# Designing an antibody against a precorrin methylase

Good afternoon. Our target was a precorrin methylase from Rhodobacterales, one of the enzymes that add methyl groups during vitamin B12 biosynthesis. The sequence we worked with may be a single domain of it.

Target sequence: MECRKMQVIAGFGFRGSAGLDSLRDALHRTAQSHRLTALATPADKAEAACLRALANDLNLPVIAVTAENLNQPKTASHSPRVQQLRKTGSVAEAAALSAAGTGARLISTRQVSHDRTATCAVAEGGT

The binder was an antibody Fv, a heavy and a light variable domain, numbered sequentially along each chain rather than by an antibody scheme.

Starting design: VH: EVQLVESGGGLIQPGGSLRLSCAASGLTLSEYRMHWVRQAPGKGLEWVSVLLQSGSTKYADSVKGRFTISRNNSKNTLYLQMNSLRAEDTAIYYCARLDPTNSLSWGQGTLVTVSS VL: DIQMTQSPSSVSASVGDRVTITCRASQGVDLRLAWYQQKPGKAPQLLIYAAAFLKSGVPPRFSGSGSGTDFTLTITSLQPEDFASYYCQQYSGSGTITFGGGTKVEIK

Predicted structure:
């Protein structure tokens, strides 16, 4: 018998000037830091020193989300308006939802660090 | 492009010593957790040691007190000093970087044979 | 110490077959699990990280699933280049690593 644990993913967007404390602040503002199973960010930022430091401190893997996956699959309805309405205004939210998988939902919308260099959102997997 | 190239392996008698090197390019070693992993002929993978960014070290019980992991930052090179070698230390030794994904990027390995 | 139990230790299969390999951790490891492929005479190469995410360039016939203690690697249509040994790996926050015992996938 398997007890399935839901995936809880913190997605991050950040500027080149962001530090570890910037990411910590954005994550803390989500009030979800104790439940996380992974971090997520766009693939081109997955090796950033601030994110590596956070992942190390939390002992969590970083999921590198491709540009294709950040833009989300189109619906079978083929409605251009639905696709445009699904466009997220946040890299953090897109990374969290993409990494959390099919049926994922946000449990924290985008939070911004005090220094405004980092953003964080948290998504939970739908399964 | 990250590359890790191990060297320094060879044939040594039991009780002998050998130092392995791992030259890195495309990364700065001190920014990552660096590992040694070995594989005896025909056997599975066995973790040996880690050097943390802080300089702290950890070792598998089978090698504690005999092996020392270290680095030279100016040469961007990781080392494994192996003393009091035993036949069961015979293996291919891999240098590996822990990626942010909590997975390893591997070098090609260097063979150490401990035999009389 | 977290022990990783990997099964089967070997499997004979034909091109086109579906192959399933499992790993069980003695304690929960959340998503801290990776899968490696190793061909004879070569270093291991990463296939899957965080239990289910393909490394860039890995063919989509490879997939991973699971979380916590039970994990699965699946190859949905075995190709000639997939005959190799496969290992799971967990990573502890203290810096130590544990590997599964390995699975050799051989031509039937």
């Amino acid at each position: 018998m398997e007890c399935r644990k839901m995936q809880v993913i913190a997605g991050f967007g950040f500027r080149g000037s962001a530090g570890l404390d910037s990411l910590r602040d954005a994550l803390h503002r989500t009030a979800q830091s104790h439940r996380l199973t992974a971090l997520a960010t766009p693939a081109d930022k997955a090796e950033a020193a601030c994110l590596r430091a956070l992942a190390n401190d939390l002992n969590l893997p970083v999921i590198a989300v491709t540009a294709e996956n950040l833009n989300q699959p189109k619906t079978a309805s083929h409605s251009p308006r639905v696709q445009q309405l699904r466009k997220t205004g946040s890299v953090a939210e897109a990374a969290a939802l993409s990494a959390a998988g099919t049926g994922a939902r946000l449990i924290s919308t985008r939070q911004v660090s005090h220094d405004r260099t980092a953003t964080c959102a948290v998504a939970e997997g739908g399964t | 492009e990250v590359q890790l190239v191990e060297s320094g392996g060879g044939l040594i008698q039991p009780g002998g010593s050998l130092r392995l090197s791992c030259a890195a390019s495309g990364l700065t070693l001190s920014e990552y957790r660096m590992h040694w992993v070995r594989q005896a002929p025909g056997k599975g993978l066995e973790w040996v040691s880690v050097l943390l960014q802080s300089g702290s070290t950890k070792y598998a019980d089978s090698v504690k007190g005999r092996f020392t992991i270290s680095r030279n930052n100016s040469k961007n090179t990781l080392y494994l000093q192996m003393n009091s070698l035993r036949a069961e230390d015979t293996a291919i030794y891999y240098c590996a970087r822990l990626d942010p994904t909590n997975s390893l990027s591997w070098g090609q390995g260097t063979l150490v044979t401990v035999s009389s | 110490d977290i022990q990783m139990t990997q099964s089967p230790s070997s499997v004979s299969a034909s091109v086109g077959d579906r192959v399933t390999i499992t790993c069980r951790a003695s304690q929960g490891v959340d998503l801290r699990l990776a899968w490696y492929q190793q061909k004879p005479g070569k270093a291991p190469q990463l296939l899957i990280y965080a239990a289910a995410f393909l490394k860039s360039g890995v063919p989509p016939r490879f997939s991973g699933s699971g979380s916590g203690t039970d994990f699965t690697l699946t190859i949905t249509s075995l190709q000639p280049e997939d005959f190799a040994s496969y290992y799971c790996q967990q990573y502890s926050g203290s810096g130590t690593i544990t590997f599964g015992g390995g699975t050799k996938v051989e031509i039937k």

Every structure and every binding outcome in this talk was computed; nothing was measured in a laboratory.

The site on the target was mixed. Target residues I9, V62 and I63 offered greasy surface, K5 and R52 carried positive charge, E47 carried negative charge, and N56 and N59 were polar but neutral. In the starting model, the heavy chain faced mainly R52, E47, N56 and V62, while the light chain covered K5, Q7, T37, N59, I63 and A99. We edited the binder, compared each variant with the best design so far, the parent, and kept whichever was predicted to be superior.

## 1. Light F53M

We began in CDR-L2 of the light chain, exchanging one greasy side chain for another: F53M. The variant was predicted to bind worse, so the starting design remained the parent. F53 had lain against I63 and A99 of the target. M53 kept I63 but lost A99, and neighboring light Y49 lost its hydrogen bond to the backbone of A64. Probably the flexible methionine filled this greasy patch less well than the flat aromatic ring.

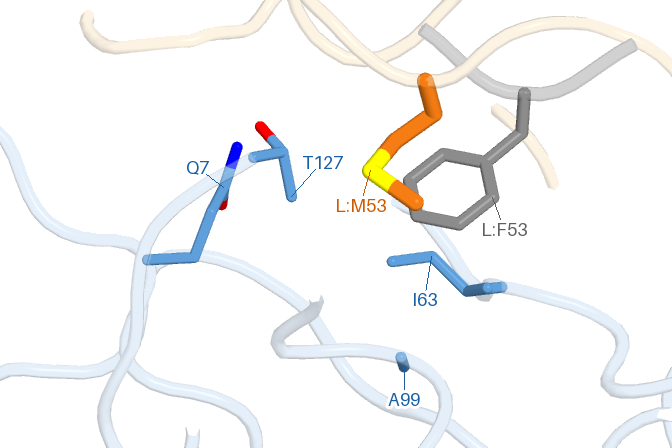
Light F53M, with the old side chain in gray, the new one in orange and target residues Q7, I63, A99 and T127 in blue. Only one of the repeated predictions is pictured each time, with dashes for its possible hydrogen bonds; only those that persist from model to model count as bonds in the text.

## 2. Heavy R97Y

Next came CDR-H3 of the heavy chain, where R97Y swapped a positive charge for a neutral aromatic. By the model, this variant was far less likely to bind, and the parent stayed. R97 had formed a salt bridge with the target's E47. The variant could not be placed reliably on the target, so its new contacts can't be read. Tyrosine carries no positive charge to offer E47, which may account for the drop.

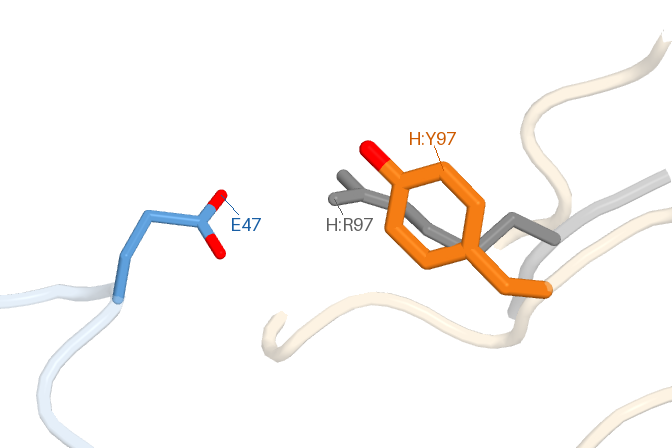
Heavy R97Y beside target residue E47.

## 3. Light Y91R

The third variant changed CDR-L3 of the light chain, with Y91R putting a long, charged side chain where a tyrosine had been. The edit was predicted to be severely damaging, and we kept the parent. Y91 had only brushed the target's N59, so little contact was there to lose. No trustworthy position emerged for R91. One possible reason is that N59, being neutral, had no charge to pair with the arginine.

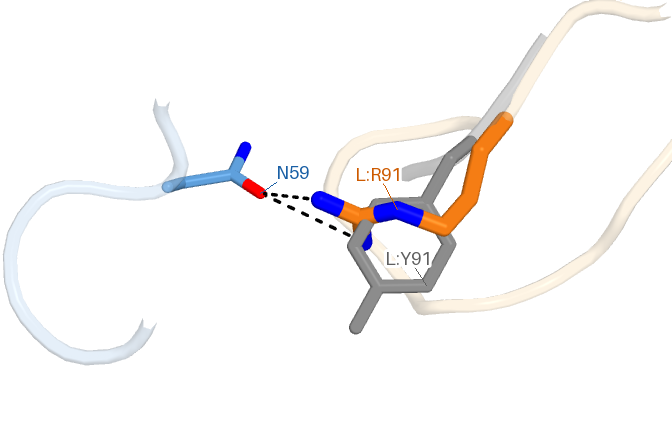
Light Y91R beside target residue N59.

## 4. Heavy Y32E

Back on the heavy chain, in CDR-H1, Y32E replaced an aromatic with an acid. This one was inferior by the score, and the parent was unchanged. Y32 had hydrogen-bonded to the target's E47 and rested against R52. E32 did gain a salt bridge with R52, yet that did not rescue predicted binding. The likely cost was a second negative charge brought into the neighborhood of E47, along with the loss of the aromatic contact.

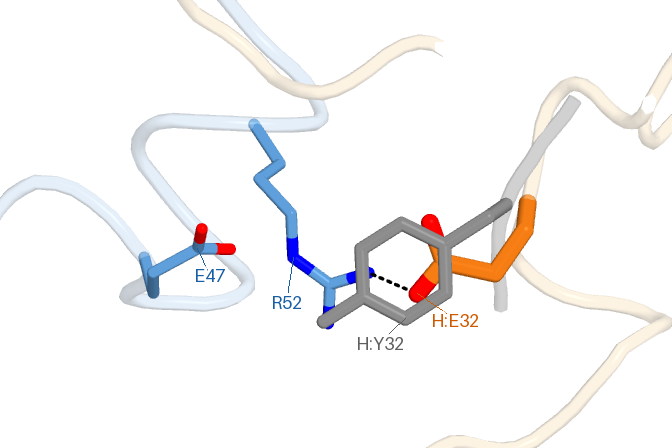
Heavy Y32E beside target residues E47 and R52.

## 5. Light L31S

In CDR-L1 of the light chain, L31S traded a greasy side chain for a small polar one. Predicted binding was greatly reduced, so the parent held. L31 had sat against Q7 and T37 of the target. With serine there, the model no longer settled on a dependable arrangement. Serine is smaller and less greasy, and it presumably could not fill the space that leucine had occupied.

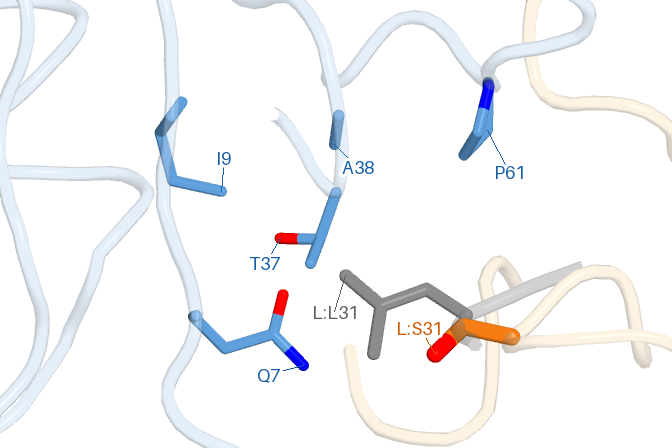
Light L31S beside target residues Q7, I9, T37, A38 and P61.

## 6. Light Y91H

We returned to light position 91 in CDR-L3, this time with Y91H, a smaller ring that is still polar. The variant was predicted to bind better than the parent and took its place. Where Y91 had only grazed the target's N59, H91 formed a hydrogen bond with it, a plausible source of the gain. Elsewhere, light D30 now also touched T37, and heavy D99 no longer sat close to the like-charged E47.

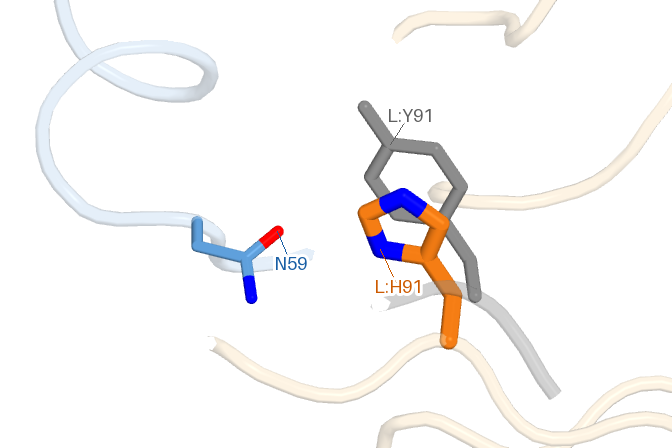
Light Y91H beside target residue N59.

## 7. Light Y49Q/F53S

Two light-chain edits came together here: Y49Q in the framework and F53S in CDR-L2, both replacing aromatics with smaller polar side chains. The pair was far inferior by the score, and the Y91H design stayed the parent. Y49 had touched I63 and hydrogen-bonded to the backbone of A64; F53 had covered I63 and A99. The variant had no reliable pose. Losing two aromatics beside a greasy patch probably hurt, but the pair cannot tell us which loss mattered more.

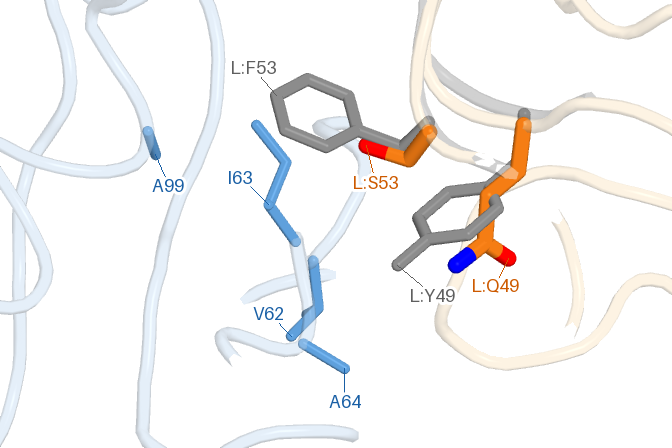
Light Y49Q/F53S, laid onto the earlier design's pose, beside target residues V62, I63, A64 and A99.

## 8. Light A50W/S94A

Another light-chain pair followed: A50W in CDR-L2, a very large increase in size, and S94A in CDR-L3, a small trim. Together they were predicted to be heavily damaging, and the parent was kept. A50 had rested against the target's P61, while S94 had made no steady contact. Again the pose was undependable. Tryptophan's bulk at a close-packed spot is a reasonable suspect, though the edits were never separated.

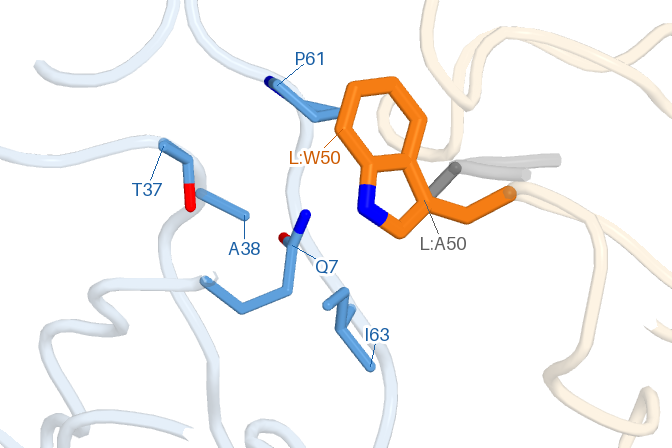
Light A50W beside target residues Q7, T37, A38, P61 and I63.

## 9. Heavy T101N/light G95N

This variant put an asparagine into each chain: T101N in CDR-H3 of the heavy chain and G95N in CDR-L3 of the light. It was more likely to bind, by the model, and became the new parent. The contacts do not explain why. Heavy position 101 only skimmed P61 and V62 of the target before and after, and light position 95 had no steady contact either way. Neither edit can claim the credit alone.

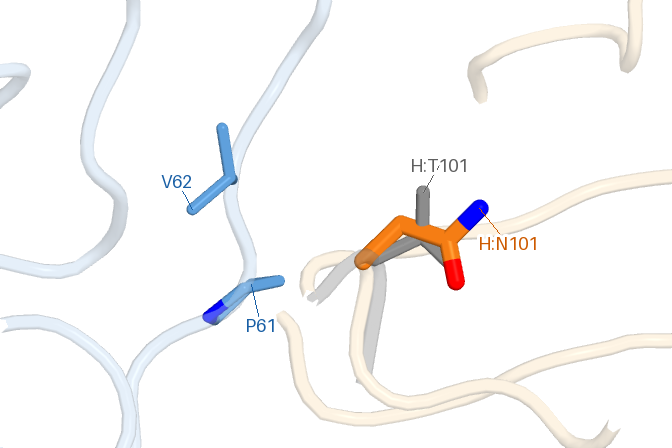
Heavy T101N beside target residues P61 and V62.

## 10. Light D30N

In CDR-L1 of the light chain, D30N removed a negative charge while hardly altering the side chain's size. Despite that modest change, the variant was predicted to bind far worse, and the parent remained. D30 had made a salt bridge with the target's K5 and touched T37. N30 kept T37 but lost the salt bridge. Since size barely changed, the missing charge opposite K5 is the likeliest reason.

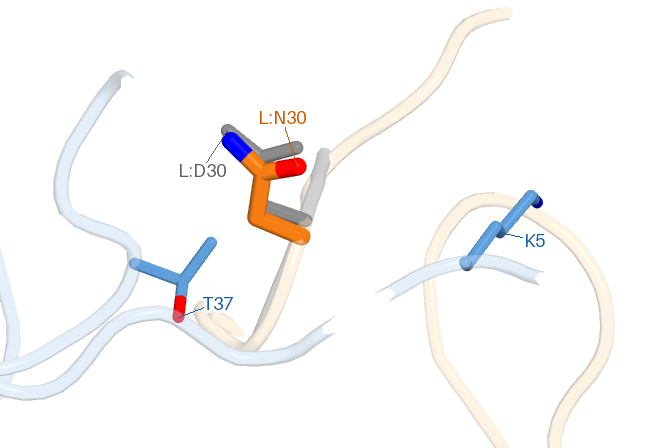
Light D30N beside target residues K5 and T37.

## 11. Heavy Q53L

Then to CDR-H2 of the heavy chain, where Q53L exchanged a polar side chain for a greasy one of similar size. The edit was predicted to be advantageous, and the variant became the parent. Q53 had made only slight contact with the target's N56, whereas L53 lay firmly against it. Heavy R33 also shifted, touching N56 more closely while giving up a hydrogen bond to its backbone. The fuller contact from leucine may explain the gain.

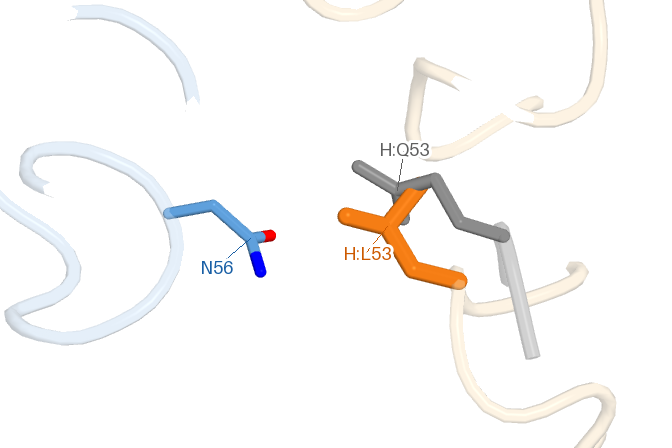
Heavy Q53L beside target residue N56.

## 12. Heavy R33S

R33S, in CDR-H1 of the heavy chain, cut a long charged side chain down to a small polar one. It was predicted to be tolerated, with binding about the same, so the parent was retained. R33 had hydrogen-bonded to N56 and N59 of the target. S33 scarcely reached N56, but heavy N102 picked up a hydrogen bond to N59, which may have offset the loss.

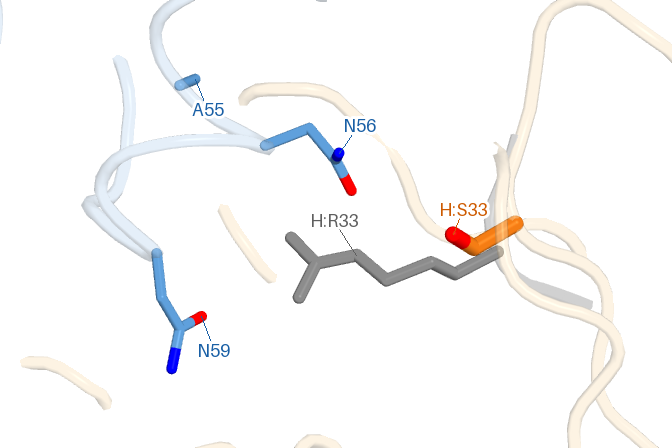
Heavy R33S beside target residues A55, N56 and N59.

## 13. Light L31Y

Light position 31 in CDR-L1 came up again, now with L31Y, a larger and aromatic side chain. Predicted binding was reduced, and the parent stayed. Y31 still covered Q7 and T37 and even added a hydrogen bond to the backbone of K5. But light D30 lost its touch on T37, and light A50 lost I63. Perhaps the bulkier ring disturbed its neighbors by more than its new bond repaid.

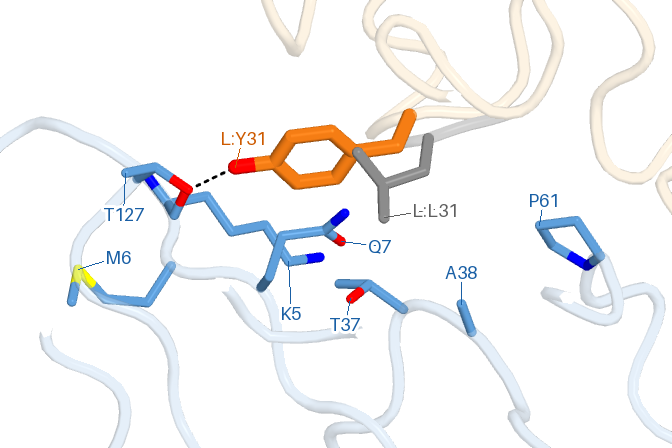
Light L31Y beside target residues K5, M6, Q7, T37, A38, P61 and T127.

## 14. Heavy R97Y/light F53V

Two familiar positions returned as a pair: R97Y in CDR-H3 of the heavy chain and F53V in CDR-L2 of the light. The variant was much less likely to bind, by the model, and the parent was kept. In this parent, R97 no longer held a steady contact with the target, while F53 still covered I63 and A99. No firm pose was found. Valine is smaller than phenylalanine and may have left that patch underfilled, but the shares of the two edits remain unknown.

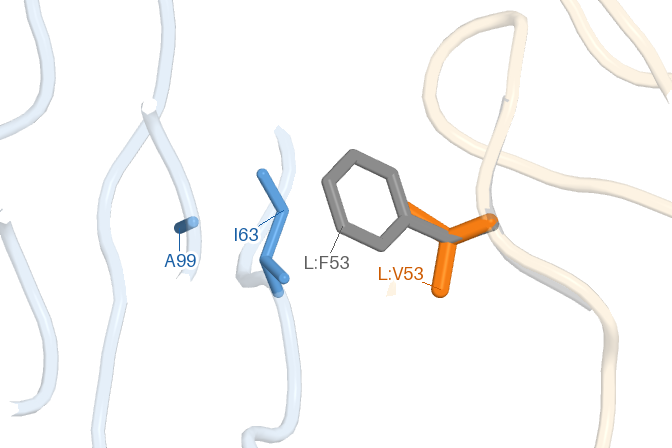
Light F53V, laid onto the earlier design's pose, beside target residues I63 and A99.

## 15. Heavy R33P

Last, R33P placed a compact, uncharged residue at heavy position 33 in CDR-H1. Predicted binding was essentially unchanged, and the parent stood. P33 still rested against the target's N56 but lost the arginine's hydrogen bonds to N56 and N59. As with serine, heavy N102 gained a hydrogen bond to N59, and light R32 also moved against that residue. Those contacts may have made up the difference.

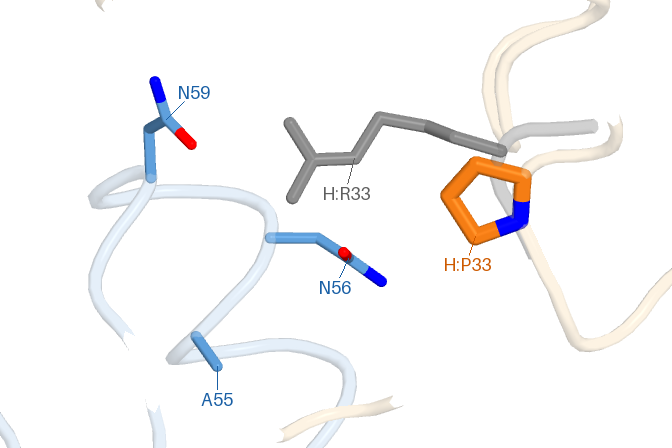
Heavy R33P beside target residues A55, N56 and N59.

## The design we ended with

The overall best was the parent from variant 11, carrying light Y91H, heavy T101N, light G95N and heavy Q53L. It was predicted to bind far better than the starting design.

Final design: VH: EVQLVESGGGLIQPGGSLRLSCAASGLTLSEYRMHWVRQAPGKGLEWVSVLLLSGSTKYADSVKGRFTISRNNSKNTLYLQMNSLRAEDTAIYYCARLDPNNSLSWGQGTLVTVSS VL: DIQMTQSPSSVSASVGDRVTITCRASQGVDLRLAWYQQKPGKAPQLLIYAAAFLKSGVPPRFSGSGSGTDFTLTITSLQPEDFASYYCQQHSGSNTITFGGGTKVEIK

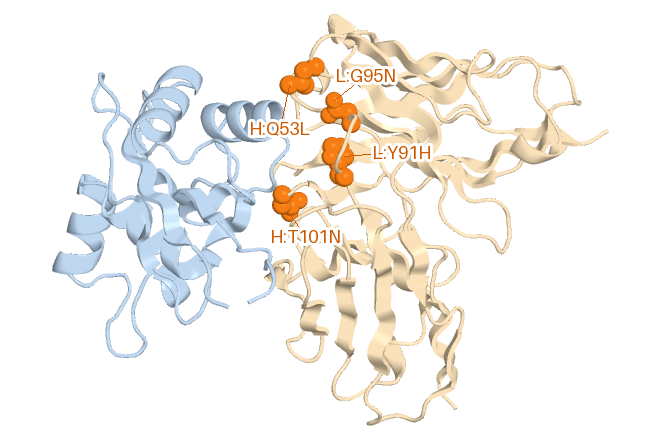
The whole final complex, with the target in pale blue, the binder in pale orange and the side chains that differ from the start as orange spheres.

## What this target wants from a binder

On the light chain, the predictions favored an acid at position 30, facing K5; even its neutral look-alike fared far worse. Position 31 favored leucine: serine was much worse and tyrosine worse, so greasy and mid-sized looked best. Position 53 favored phenylalanine against I63 and A99. Methionine alone was worse, while serine and valine failed only in company with other edits. Position 91 favored histidine, able to hydrogen-bond with N59, over tyrosine, and arginine was best avoided. Tryptophan at position 50 looked risky, with the doubt that it was tested only in a pair.

On the heavy chain, leucine at position 53 was favored against N56. Tyrosine at 32 was preferred to glutamate, whose charge sat poorly near E47. Arginine at 97 was worth keeping, since tyrosine alone was far worse in the starting design, although the salt bridge to E47 did not persist in later models. Position 33 was forgiving: arginine, serine and proline scored alike. The asparagines at heavy 101 and light 95 helped as a pair, for reasons the contacts do not show.

In short, the predictions favored matching each patch in kind: an acid for K5, snug greasy side chains for I63 and its surroundings, and a neutral, polar partner for N59.